User: The target is a bacterial hydrogenase maturation protease: MNFENFLKDILSKYKKEEITFLGMGNPYRSDDGFGIEFVKKVKSLFQNSFTEFDNKDEVVLELCNNNDKGILIFVDVSDFEGKSGDLKILSYDEIEDIDKHFHKIPIKLYMKLLISSQKESYILAIKPKNLKSVNEPKLSEIVAVKLDEIVTRLKEFTTNER

The starting binder is an 88-residue minibinder: RRRRRRRRRRRRRRGSDARRLIKKLLKLYRRVFEDDEDDDDVDEDDIEELISLLRELIREFRDDPDLSEALREMLDAVERFRDRRRRR

Predicted structure:
């Protein structure tokens, strides 16, 4: 699903305060900081934007306990087939493999908890170019340009809404 | 008159207790796998507590087959991790 069409769809179904972004990843592993940087850039528009370092468990569980409708969008990198900087929207069913690195199960569990609580949940995934360790947060040029493009489009949709 | 579906989960006081257990599970999981994977100083008692909690949660969510399946996949992964550590 194209990101712009996905965003238009969720903005037609949810108020901004009903949309939660949860940025995942390690900002000291190059493009693995994409979700963290996304959250930083959209927090002024979507106040329910958190990183996994902001008590991610509470973010998920409080949304599960909410009786109102809601959606949680994880923002992360994924090594799906494509070119660096490509975006993909993944549903729970599209995350078929338990990560062979058994330590990455929590996103799938989080999504199942949300769905069982009648919430929607998706992953906004970007294909990384570089995941090497670095001394300071830094996205590759391709990913950084894509992030700025996404944020610009997001700002346009929320300010030009009618 | 207003007997909507608003009370689909009113019996979910048990769900509040289960949520607390899931929160504890996720915290333990982070300690064992996401924060310290490159070091073997993880306490064996933490691994056994994680296993016990997973079994309790699988039982708690037996009426939700998708969630209990995800928890079983976690349990299997944690048990394989424990077994590999013990046999190396």

Where do they meet?

Advisor: Binder helices 2 and 4 lie against a mostly helical site. The target offers a largely hydrophobic stretch from Phe102 to Leu113, bordered by charged residues such as Lys56, Asp57, Glu58 and Asp99. All structures and binding effects here are computed, not measured. Each trial makes swaps in the reference, the best binder so far.

User: What do p.Arg30Trp and p.Phe33Ala do in helix 2?

Advisor: The pair is predicted to bind far better and becomes the reference. Arg30 forms a salt bridge with target Asp57, whereas Trp30 hydrogen-bonds to Asp57 and Tyr110 and nestles against Lys56, His103 and Pro106. Ala33 keeps the phenylalanine's contacts with target Phe102 and His103. The broad indole plausibly fills space that the smaller neighbor helps open, but neither swap is tested alone.

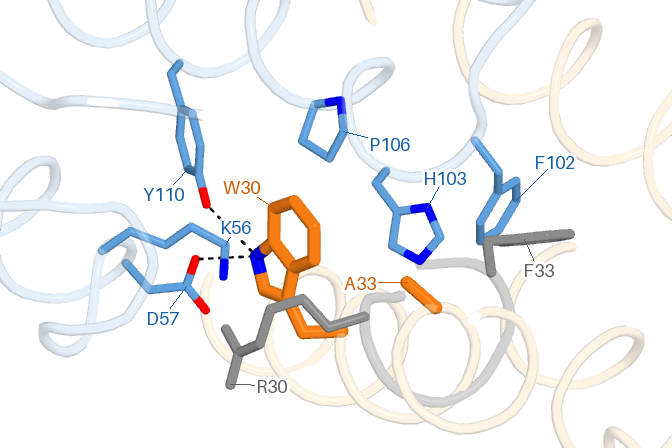
Swaps p.Arg30Trp and p.Phe33Ala near target Asp57, His103 and Tyr110, with old side chains gray, new ones orange and target residues blue. Here and below, any dashes link polar atoms that lie close in one sampled model; the text counts only contacts that most of the models share.

User: How about p.Leu25Glu in helix 2 with p.Val78Phe in helix 4?

Advisor: The calculation strongly disfavors them. Leu25 grazes target Leu109, a contact glutamate loses. Phe78 adds target Ile105 to valine's contact with Phe102, but the pose shifts and binder Trp30 leaves His103. Misplaced charge or excess bulk could be responsible.

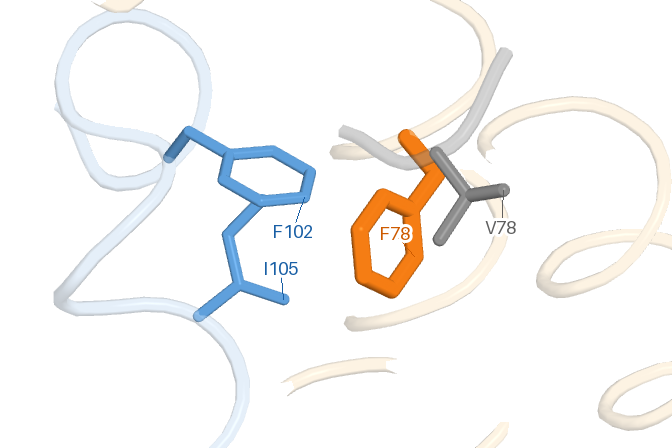
Swap p.Val78Phe beside target Phe102 and Ile105.

User: And p.Leu25Lys with p.Lys27Arg?

Advisor: These are expected to reduce affinity sharply. The old residues brush target Leu109 and Asp57 respectively, while neither replacement holds a contact, and the binder shifts. Both charges at binder position 25 accompany large losses, suggesting it needs a nonpolar residue.

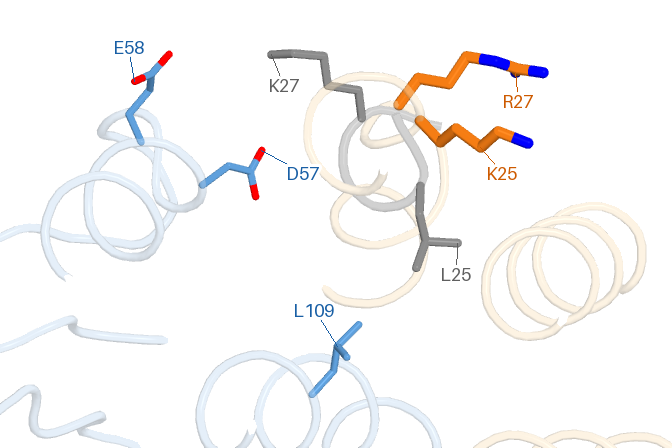
Swaps p.Leu25Lys and p.Lys27Arg near target Leu109, Asp57 and Glu58.

User: What about p.Leu67Lys in helix 4?

Advisor: It is predicted to bind worse. Leucine lightly touches target Leu109, Lys112 and Leu113. Lysine rests on Leu113, but probably brings unwelcome positive charge near that leucine and Lys112.

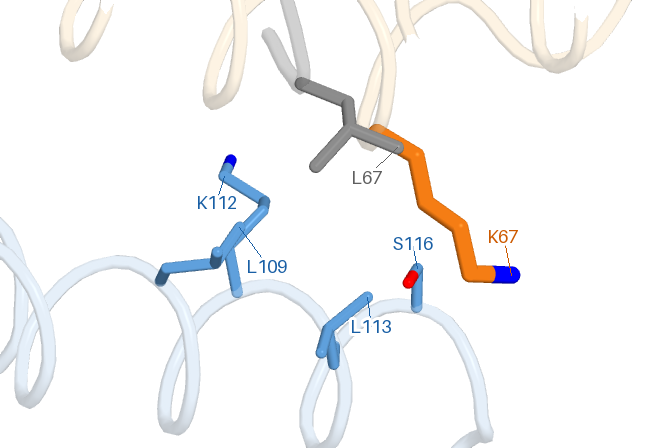
Swap p.Leu67Lys beside target Leu109, Lys112 and Leu113.

User: What happens with p.Leu26Phe and, in helix 3, p.Leu50Glu?

Advisor: Predicted binding is far worse. Phe26 extends leucine's contacts with target Asp57 and Tyr110 to Leu109 and Leu113, while Glu50 loses a faint contact with Phe102. The pose moves, pulling binder Trp30 off Lys56 and Pro106, which may outweigh the added packing.

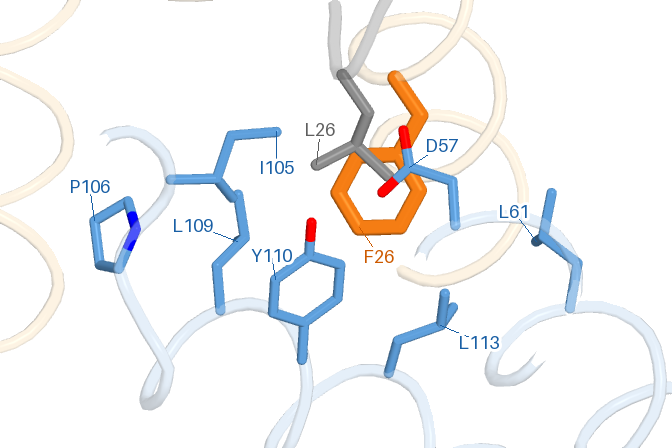
Swap p.Leu26Phe among target Asp57, Leu109, Tyr110 and Leu113.

User: How do p.Lys27Ala and p.Phe81Gly fare?

Advisor: They are disfavored by the calculation. Ala27, like lysine, only skims target Asp57. In helix 4, Gly81 gives up the ring lying against target Phe102 and may also loosen the helix, making it the likelier cause.

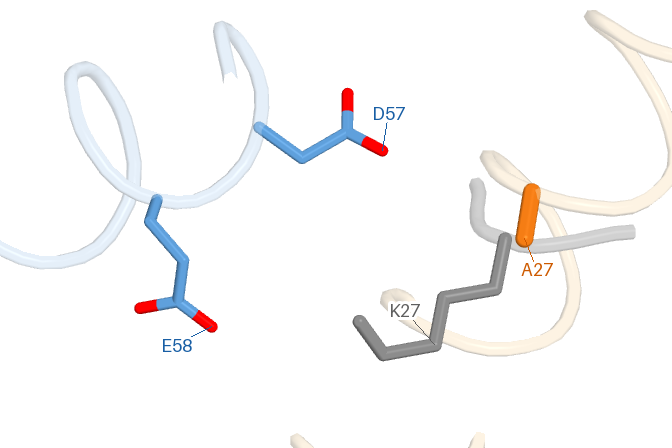
Swap p.Lys27Ala near target Asp57 and Glu58.

User: And p.Val78Met with p.Arg80Lys?

Advisor: The pair is expected to reduce affinity. Met78 retains valine's contact with target Phe102, but Lys80 hardly reaches Asp99, arginine's salt-bridge partner. Binder Trp30 also loses packing against target His103 and Tyr110.

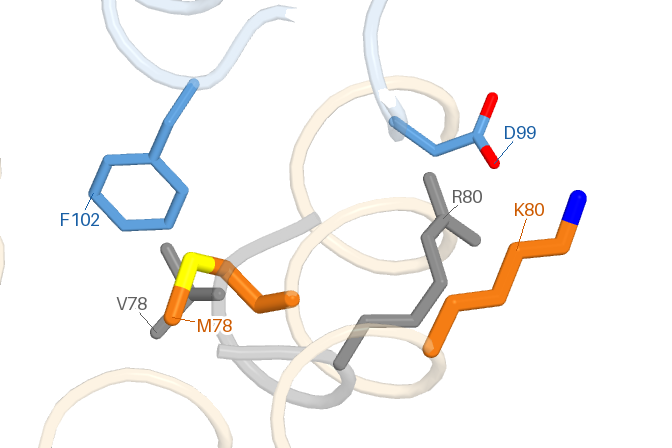
Swaps p.Val78Met and p.Arg80Lys beside target Phe102 and Asp99.

User: What of p.Leu26Asn with p.Lys27Arg?

Advisor: This binder is predicted to bind worse. Asn26 trades leucine's packing on target Asp57 and Tyr110 for a hydrogen bond to Asp57, Arg27 finds no lasting partner, and the pose shifts. The polar bond may be poor compensation for hydrophobic contact.

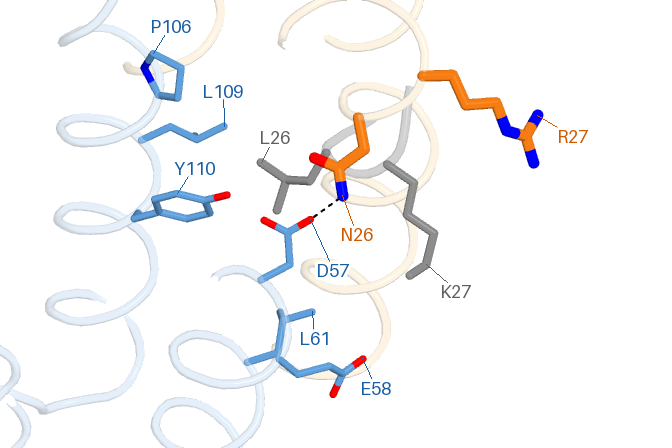
Swaps p.Leu26Asn and p.Lys27Arg near target Asp57 and Tyr110.

User: What does p.Glu37Tyr do in helix 2?

Advisor: It is expected to enhance affinity and joins the reference. Glutamate scarcely meets target Asn26 and His103, whereas tyrosine lies against His103. Binder Val42 and Leu50 also settle onto target Phe102. An aromatic ring seems to cover this edge better than a carboxylate.

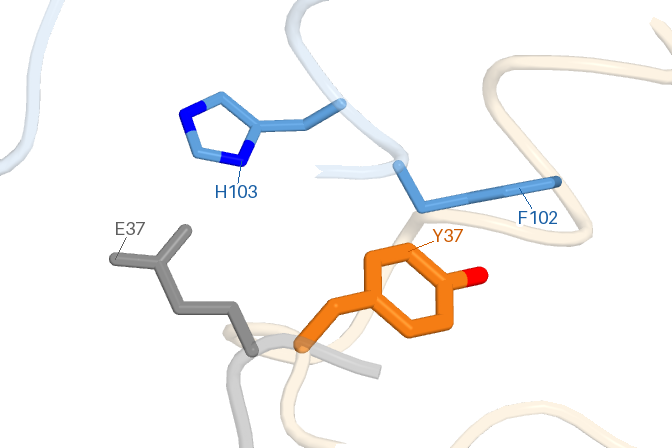
Swap p.Glu37Tyr near target Phe102 and His103, with the old binder overlaid on the new pose.

User: How about p.Ala70Trp and p.Phe81Met in helix 4?

Advisor: Predicted affinity is about unchanged, in a different pose, and the reference stays. Ala70 touches target Lys112, while Trp70 meets Ile105 and Pro106 and hydrogen-bonds to the His101 and Lys104 backbone. Met81 loses target Phe102, so gains and losses may cancel.

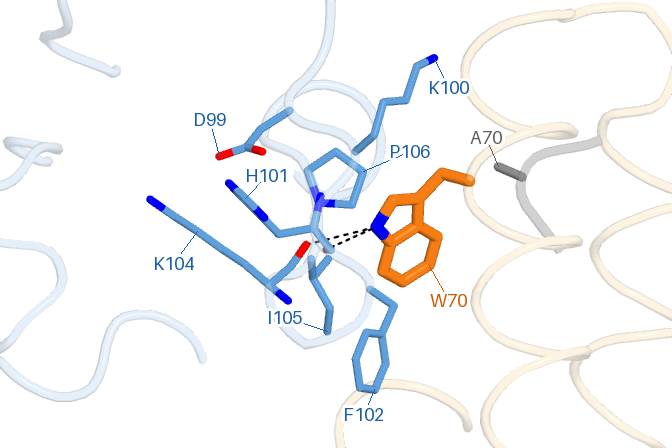
Swap p.Ala70Trp near target His101, Lys104, Ile105 and Pro106, with the old binder overlaid on the new pose.

User: And p.Arg11Phe with p.Tyr29Leu in helix 2?

Advisor: The calculation favors them, and both enter the reference. Position 11 has no stable target contact either way. Leu29 keeps tyrosine's packing on target Phe102, Ile105 and Pro106 without its hydrogen bond to the Phe102 backbone. Binder Leu25 and Leu26 now press on target Leu109, and Trp30 reaches Met24 while losing Asp57 and His103. The smaller leucine may seat the helix better, though its effect is not isolated.

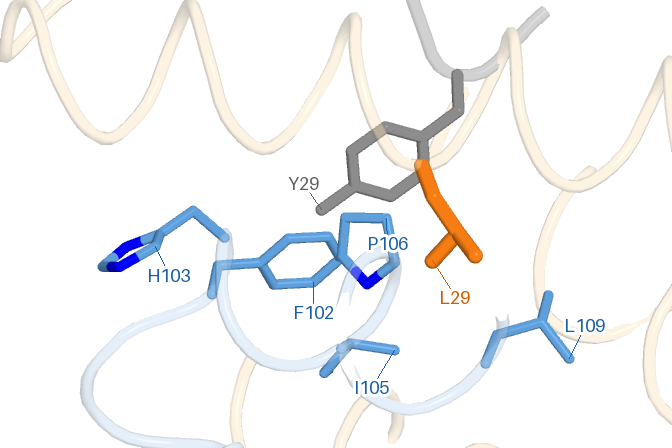
Swap p.Tyr29Leu beside target Phe102, Ile105 and Pro106.

User: What about p.Arg84Tyr in helix 4?

Advisor: The calculation is indifferent, so the reference stands. Arginine grips target Asp99 through a salt bridge and a backbone hydrogen bond, and tyrosine keeps neither. Those bonds apparently add little, perhaps because water competes for them.

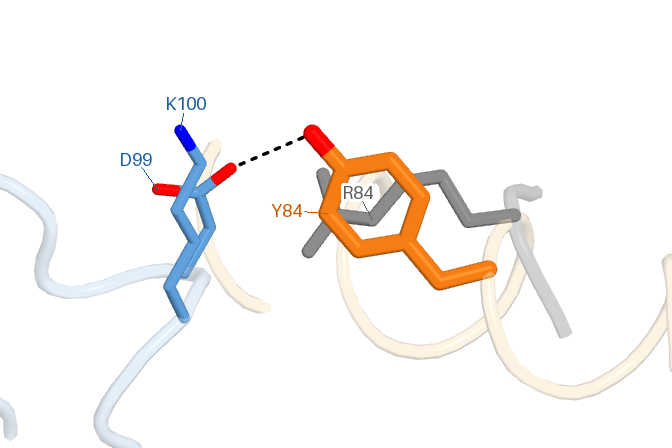
Swap p.Arg84Tyr near target Asp99 and Lys100.

User: And p.Arg80Lys with p.Arg84Ile?

Advisor: They are predicted to bind about as well, and are not kept. Both salt bridges to target Asp99 disappear, though Lys80 still touches it. This hints that Met78 drives the earlier loss alongside Lys80, although the reference differs.

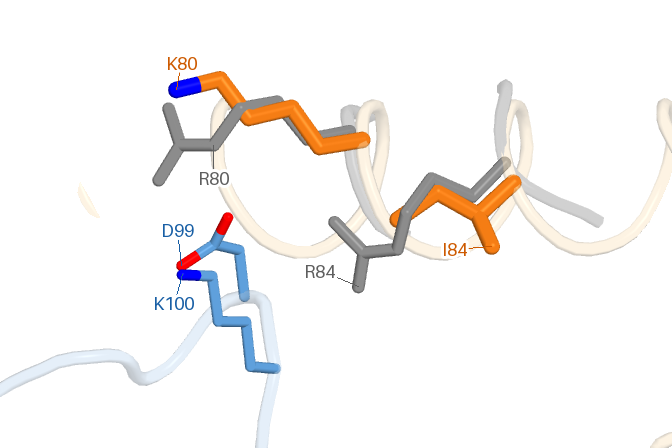
Swaps p.Arg80Lys and p.Arg84Ile near target Asp99 and Lys100.

User: What does p.Arg19Glu do in helix 2?

Advisor: No real change in affinity is expected, and Arg19 stays. Glutamate abandons arginine's salt bridge to target Glu58 and its contact with Leu61, suggesting both are dispensable.

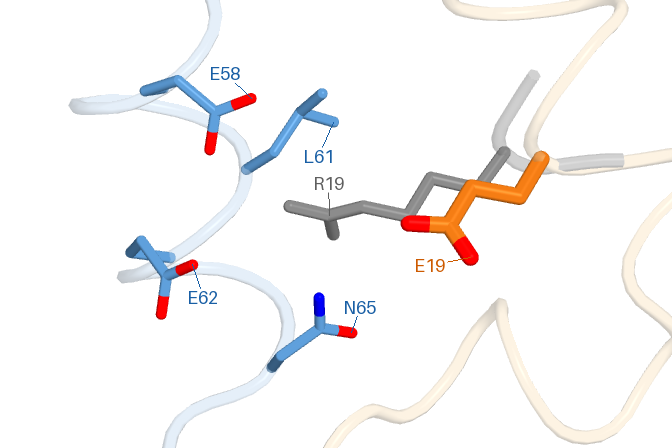
Swap p.Arg19Glu near target Glu58 and Leu61.

User: How do p.Lys23Leu and p.Asp38Phe fare in that helix?

Advisor: The calculation rates them level with the reference, which stays. Leu23 keeps target Leu61 but loses the Glu58 salt bridge, while binder Lys27 gains one with Asp57. Phe38 only brushes target Asn26 and Arg29, where aspartate has no lasting contact.

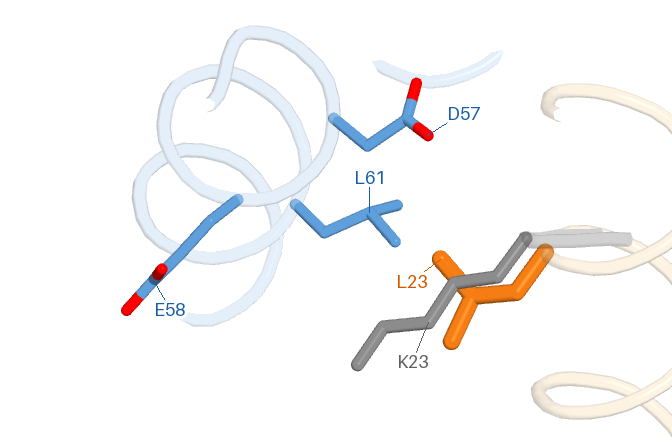
Swap p.Lys23Leu near target Asp57, Glu58 and Leu61.

User: And p.Ala33Met with p.Tyr37Asp?

Advisor: They are expected to reduce affinity. In the current reference, Tyr37 hydrogen-bonds to target Arg29 and Asp32, and Asp37 reaches neither. Met33 extends from alanine's spot by target Phe102 and His103 to Ile105 and Pro106, but binder Leu29 and Val32 lose Phe102. Crowding and the missing ring could both contribute.

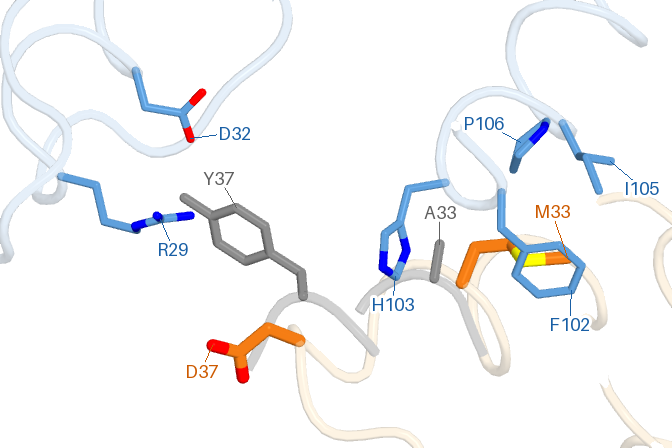
Swaps p.Ala33Met and p.Tyr37Asp near target Arg29, Asp32, Phe102 and His103.

User: What about p.Arg8Val, in a loop, with p.Lys23Leu?

Advisor: Predicted binding is much the same, so neither is kept. Position 8 has no steady target contact before or after. Leu23 exchanges the salt bridge to target Glu58 for packing on Asp57, and retains Leu61.

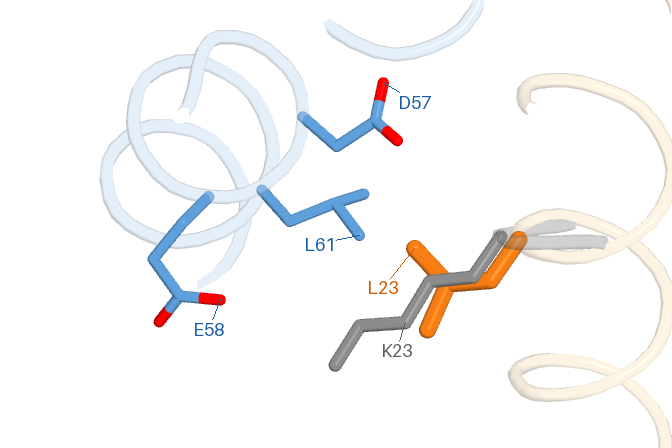
Swap p.Lys23Leu beside target Asp57, Glu58 and Leu61.

User: Which design is best overall?

Advisor: The one carrying p.Arg11Phe, p.Tyr29Leu, p.Arg30Trp, p.Phe33Ala and p.Glu37Tyr is predicted to bind far better than the start, with a confidently modelled interface.

Its sequence is: RRRRRRRRRRFRRRGSDARRLIKKLLKLLWRVAEDDYDDDDVDEDDIEELISLLRELIREFRDDPDLSEALREMLDAVERFRDRRRRR

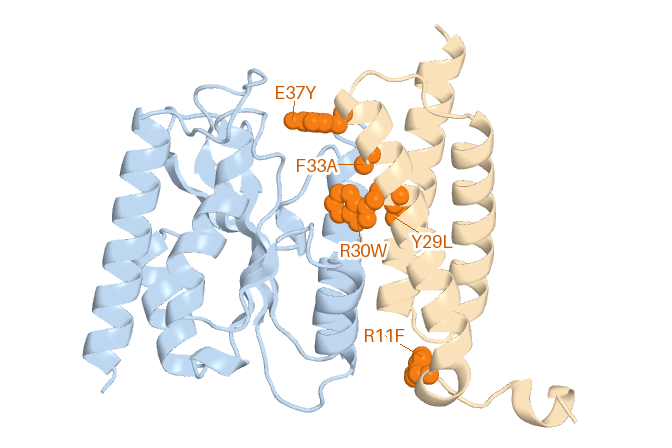
The final complex, with the target pale blue, the binder pale orange and changed side chains as orange spheres.

User: What does this target want from a binder?

Advisor: The predictions favor a closely fitted hydrophobic face on helix 2: tryptophan at binder position 30 against target Pro106 and Tyr110, small alanine at 33, and leucines at 25, 26 and 29 along target Phe102 to Tyr110. Tyrosine at 37 covers the edge, and binder Val78 and Phe81 flank target Phe102. Salt bridges from binder positions 19, 23, 80 and 84 appear optional.

The predictions argue against lysine at binder position 67. Less certainly, since those swaps come in pairs, they discourage charge at 25 or 50, a larger or polar residue at 26, extra bulk at 33 or 78, acid at 37 and glycine at 81.